The binder, an antibody Fv, covered a patch of helices and loops on the sulfurtransferase complex subunit TusC from Motilimonas, where hydrophobic side chains lay among charged ones. All structures and effects on binding were computed rather than measured.

Target sequence: MKLAILNTQAPHGNANARESLDAVLALSAFTEQLTVLFSGDGVYQLQPNQQPQAIMQRHIEPMFKLLDLYDVESVFVSLEDCQQRHLDPTQLAIPVTALSASDFNQVLQQQQYLIKF

Starting design: VH: DVQLQESGPSLVKPSQTLSLTCSVTGDDISDDLWSWIRKFPGNRLEYMGFVYGRGAIKYNPSLKSRISITRDTSKNQYYLDLNSVTTEDTATYYCANASLDYWGQGTLVTVSA VL: DIVLTQSPATLSVTPGNSVSLSCRASQSVYVQLHWYQQKSHESPRLLIKYASSLESGIPSRFSGSGSGTDFTLSINSVETEDFGMYFCQQGVGSLDTFGGGTKLEIK

Binder residues carry H: for the heavy chain or L: for the light chain, numbered sequentially along each, and unprefixed residues belong to the target. Initially, the heavy chain lay against the helices bearing L21 and L66, while the light chain reached the loops around P48 and A93. Each variant was built on, and compared with, the running best.

The swap of V to G at position L:92 seemed not to matter for predicted binding. Both residues only grazed F64, suggesting that the valine side chain contributed little. The starting design was retained.

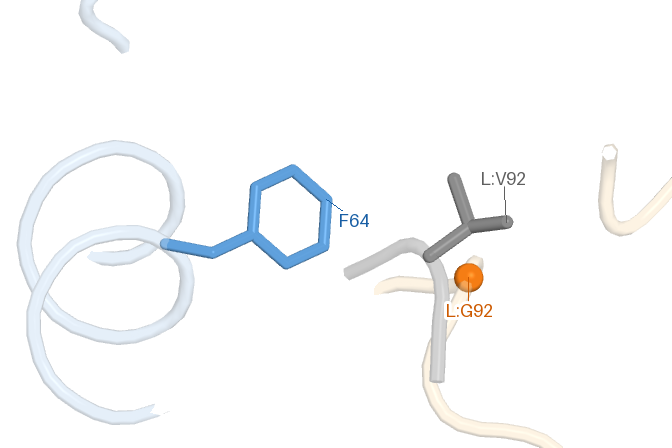
V to G at position L:92 beside F64, with the old side chain in gray, the new in orange and target residues in blue. Each close-up shows one of several predicted models, with close polar atoms joined by dashes; only those that persist from model to model count as bonds in the text.

With S to A at position H:99 and A to I at position L:51, predicted binding got better, and both swaps were kept. H:A99 packed against E61, which the serine had only brushed, while neither residue at L:51 made lasting contact. Elsewhere, L:Q32 gained a hydrogen bond to E61. Closer packing there may have helped, though neither swap was tested alone.

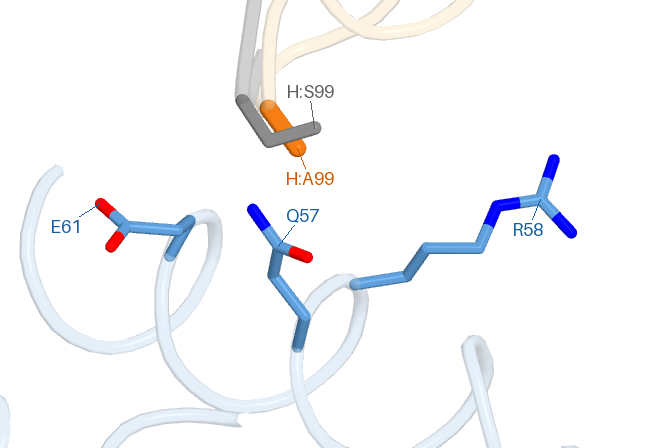
S to A at position H:99, with Q57, R58 and E61.

Versus the running best, a variant combining D to S at position H:31, I to V at H:57, G to L at L:91 and S to D at L:94 was predicted to bind far worse. It could not be placed reliably on the target. H:D31 had formed a salt bridge with R18, and L:S94 had hydrogen-bonded to D68. Removing the first charge and putting an acid beside D68 were plausible causes.

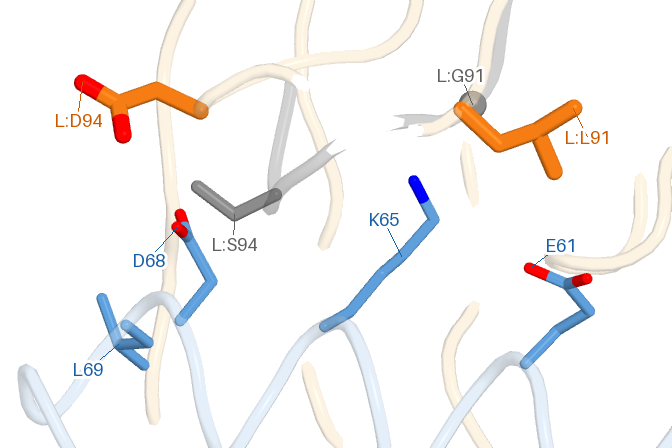
S to D at L:94 and G to L at L:91, overlaid on the earlier pose, with E61, K65 and D68.

The swap of Q to R at position L:32 seemed to help predicted binding and was carried forward. Arginine preserved the packing on F64 and the hydrogen bond to the A93 backbone, while turning the hydrogen bond with E61 into a salt bridge. Its positive charge probably accounted for the gain.

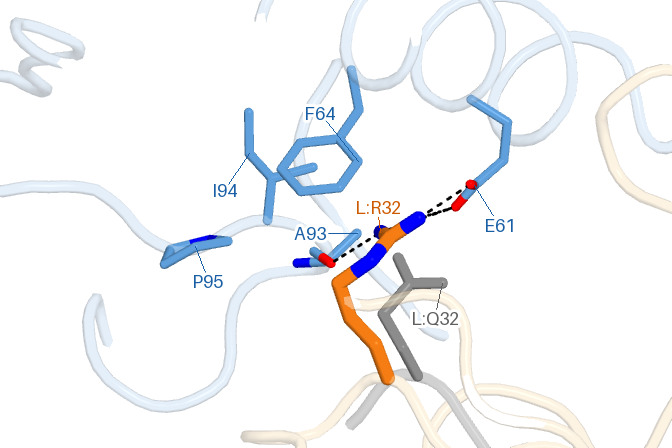
Q to R at position L:32, with E61, F64 and A93.

When it came to R to W at position L:32 with G to R at L:93, predicted binding got far worse. Tryptophan packed along A93, I94 and P95 but gave up E61 and F64, and L:R93, like the glycine, made only glancing contact. The added packing apparently could not replace the salt bridge, although either swap might have been responsible.

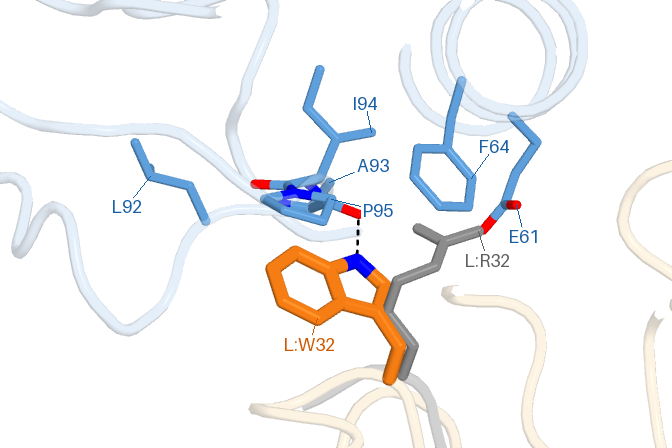
R to W at position L:32, with E61, F64, A93, I94 and P95.

Against the running best, Y to S at position L:30, Y to F at L:50, G to I at L:91 and G to E at L:93 together gave far worse modelled binding. L:Y30 had lain along the T90 to P95 loop and hydrogen-bonded to its backbone, whereas serine scarcely reached T90. L:F50 lacked the hydroxyl that had bonded to E61, and L:R32 also lost its salt bridge there. The replacements for the glycines only skimmed F64.

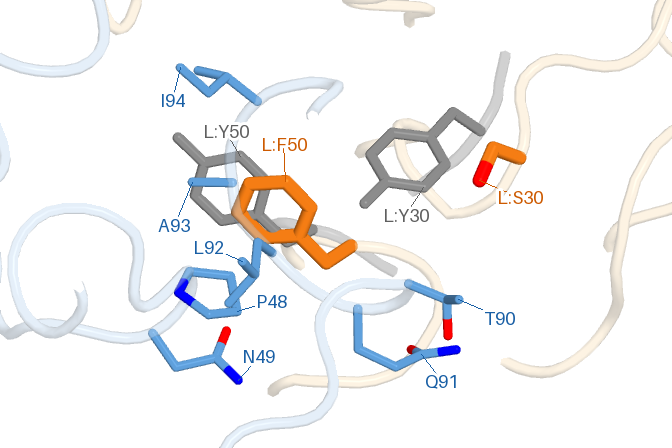
Y to S at L:30 and Y to F at L:50, with P48, T90, L92, A93 and I94.

Changing V to K at position L:92 appeared to make little difference to predicted binding and was not adopted. Lysine, like valine and glycine, hardly met F64, consistent with a tolerant position at the edge of the interface.

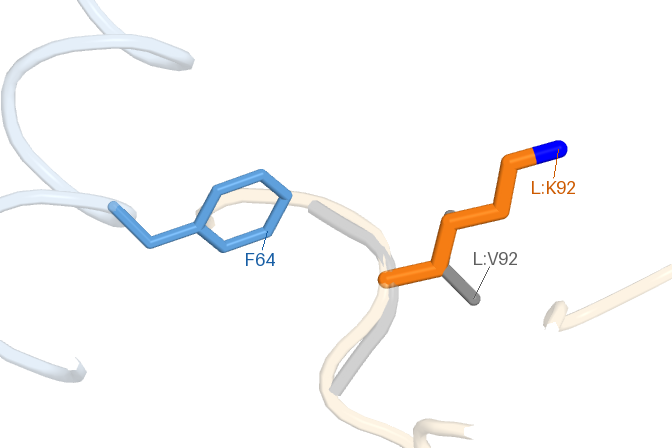
V to K at position L:92, beside F64.

For D to H at position H:32, computed binding got worse. The aspartate had made only faint contact with R58 and P62. Histidine packed on R58, but neighboring H:L33 lost contact with L66. The ring may have disturbed the loop, while also removing a negative charge near R58.

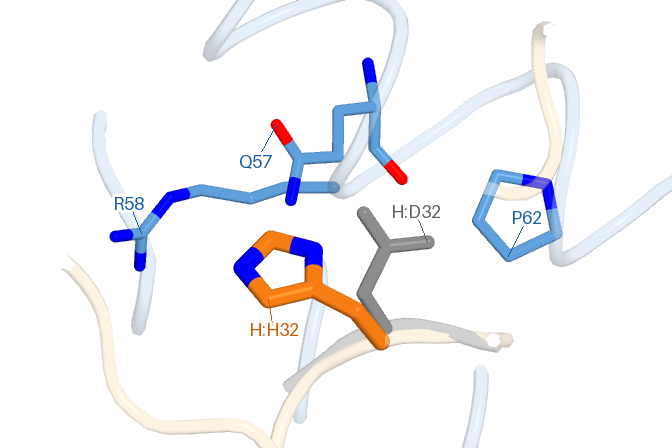
D to H at position H:32, with Q57, R58 and P62.

Relative to the running best, D to F at position H:32 was expected to bind far worse. Phenylalanine settled against H59, while H:L33 and H:Y52 gained contact with M63 and left P62 and L21, respectively. Both rings tried here therefore seemed to unsettle nearby packing.

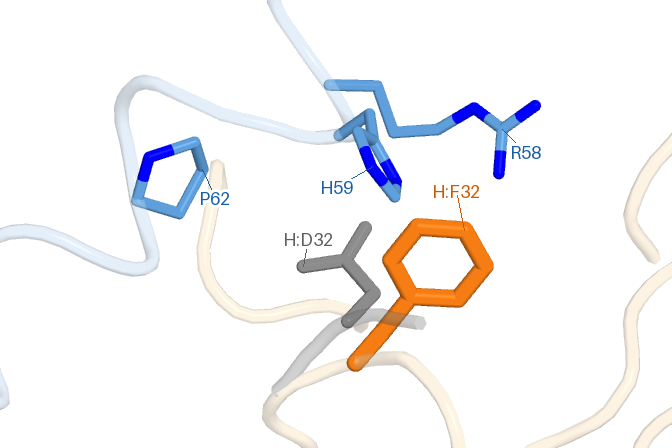
D to F at position H:32, with R58, H59 and P62.

Combining L to R at position H:33, Y to L at H:52, Y to L at L:50 and G to F at L:91 seemed to hurt predicted binding greatly. No dependable bound arrangement emerged. H:L33 had packed on P62, K65 and L66, so arginine probably brought charge into a largely nonpolar site beside a lysine. The tyrosines' hydrogen bonds to D22 and E61 were also forfeited, and no single cause could be assigned.

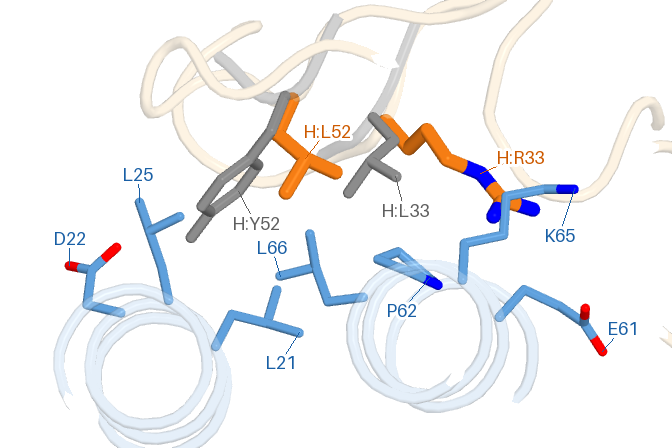
Y to L at H:52 and L to R at H:33, overlaid on the earlier pose, with D22, L25, P62, K65 and L66.

With S to T at position H:30, L to M at H:33, R to T at H:54 and V to K at L:92, predicted binding improved, making this variant the running best. Methionine preserved the leucine's packing, H:T30 brushed R18, and L:K92 now reached P95. H:T54 made no lasting contact, giving up a salt bridge with D22 but removing a positive charge close to R18. Salt bridges appeared between H:D32 and R58 and between H:K58 and D68. Better charge matching may have helped, but the swaps' shares were unresolved.

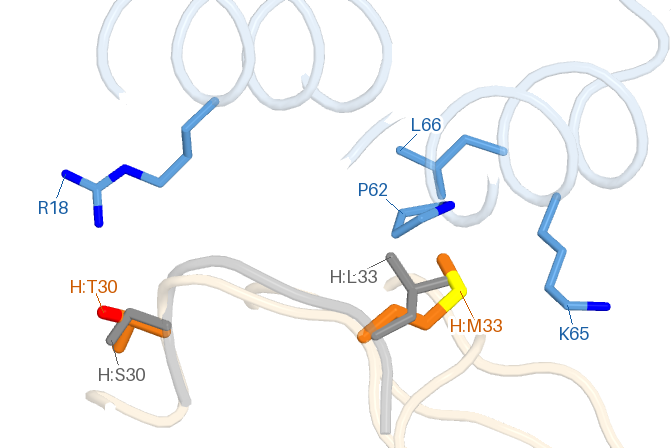
L to M at H:33 and S to T at H:30, with R18, P62, K65 and L66.

Versus the running best, Y to M at position H:52 was predicted to bind worse. Tyrosine had spanned L21, L25 and L66 and hydrogen-bonded to D22. Methionine kept only L66, suggesting that hydrophobicity alone was insufficient.

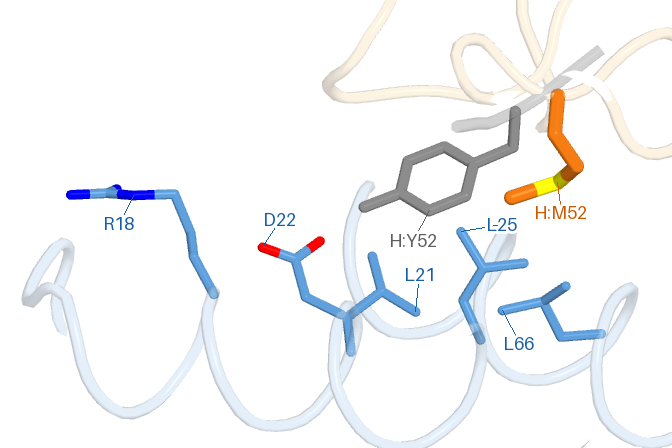
Y to M at position H:52, with L21, D22, L25 and L66.

The swap of Y to D at position H:52 seemed to hurt modelled binding. The short, charged aspartate hardly reached L25 and L66 and made no bond to D22. Both replacements pointed to the value of tyrosine's broad ring and hydroxyl.

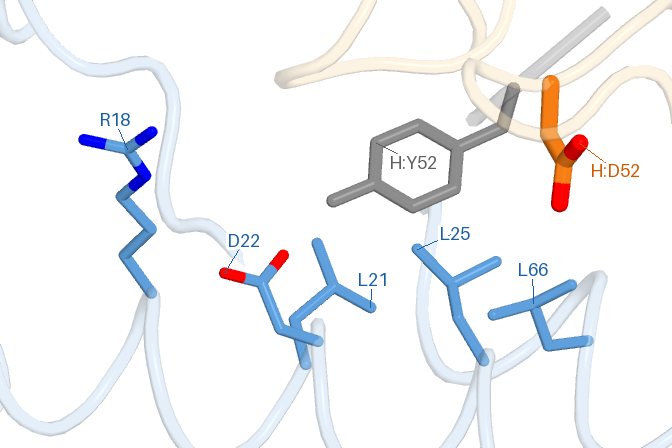
Y to D at position H:52, with L21, D22, L25 and L66.

When it came to T to R at position H:30, K to F at H:58, Y to K at L:30 and K to I at L:92, predicted binding got worse. H:R30 put like charge near R18, and H:F58 kept L69 but lost the D68 salt bridge. L:K30 retained only P95 of the tyrosine's loop contacts, and L:I92 no longer packed firmly on P95. Any of these could have contributed.

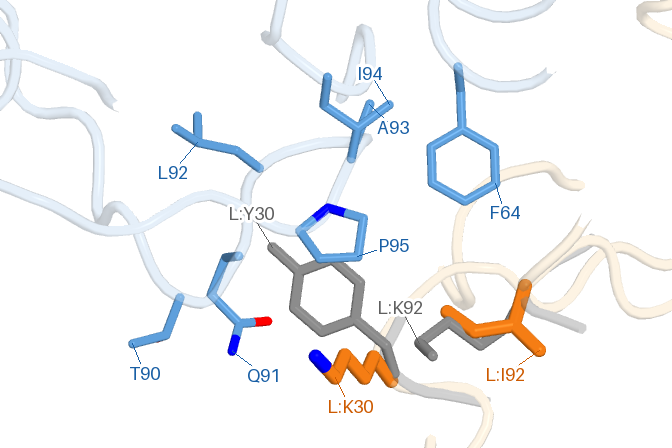
Y to K at L:30 and K to I at L:92, with F64 and the T90 to P95 loop.

Compared with the running best, I to L at position H:57, Y to R at L:50, S to A at L:53 and D to Y at L:96 gave far worse computed binding. The model found no convincing placement. L:Y50 had packed on P48 and A93 and bonded to E61, and L:D96 had paired with K65. Their loss probably mattered more than the swaps at H:57 and L:53, which had been marginal contacts.

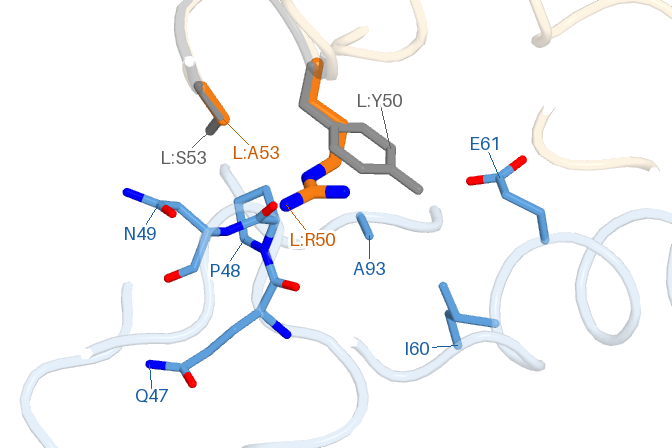
Y to R at L:50 and S to A at L:53, overlaid on the earlier pose, with P48, N49, E61 and A93.

The best design overall carried H:T30, H:M33, H:T54, H:A99, L:R32, L:I51 and L:K92. It was predicted to bind far better than the starting design, with a confidently modelled interface.

Final design: VH: DVQLQESGPSLVKPSQTLSLTCSVTGDDITDDMWSWIRKFPGNRLEYMGFVYGTGAIKYNPSLKSRISITRDTSKNQYYLDLNSVTTEDTATYYCANAALDYWGQGTLVTVSA VL: DIVLTQSPATLSVTPGNSVSLSCRASQSVYVRLHWYQQKSHESPRLLIKYISSLESGIPSRFSGSGSGTDFTLSINSVETEDFGMYFCQQGKGSLDTFGGGTKLEIK

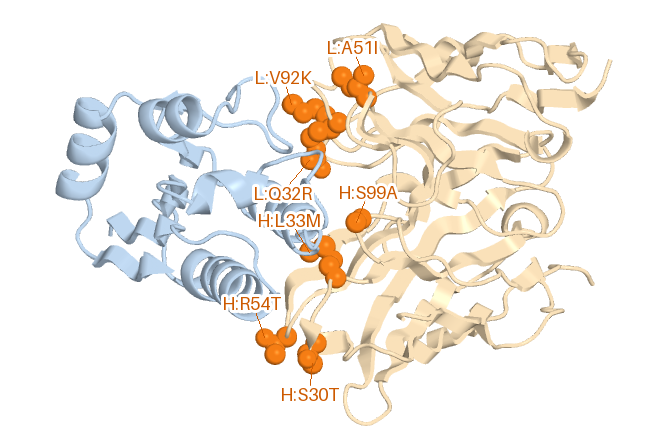
The final complex, with the target in pale blue, the binder in pale orange and changed side chains as orange spheres.

The predictions favored hydrophobic packing bordered by matched charges. Single swaps gave the clearest support, for arginine at L:32 against E61, tyrosine at H:52 across the leucines and D22, and aspartate over a ring at H:32 near R58. Contacts and combined swaps also favored leucine or methionine at H:33, tyrosines at L:30 and L:50, acids at H:31 and L:96 facing R18 and K65, and lysine at H:58 facing D68. Position L:92 was tolerant. The likely things to avoid were positive charge near R18, an acid beside D68, and larger residues in place of the glycines at L:91 and L:93, although these were only tried alongside other swaps.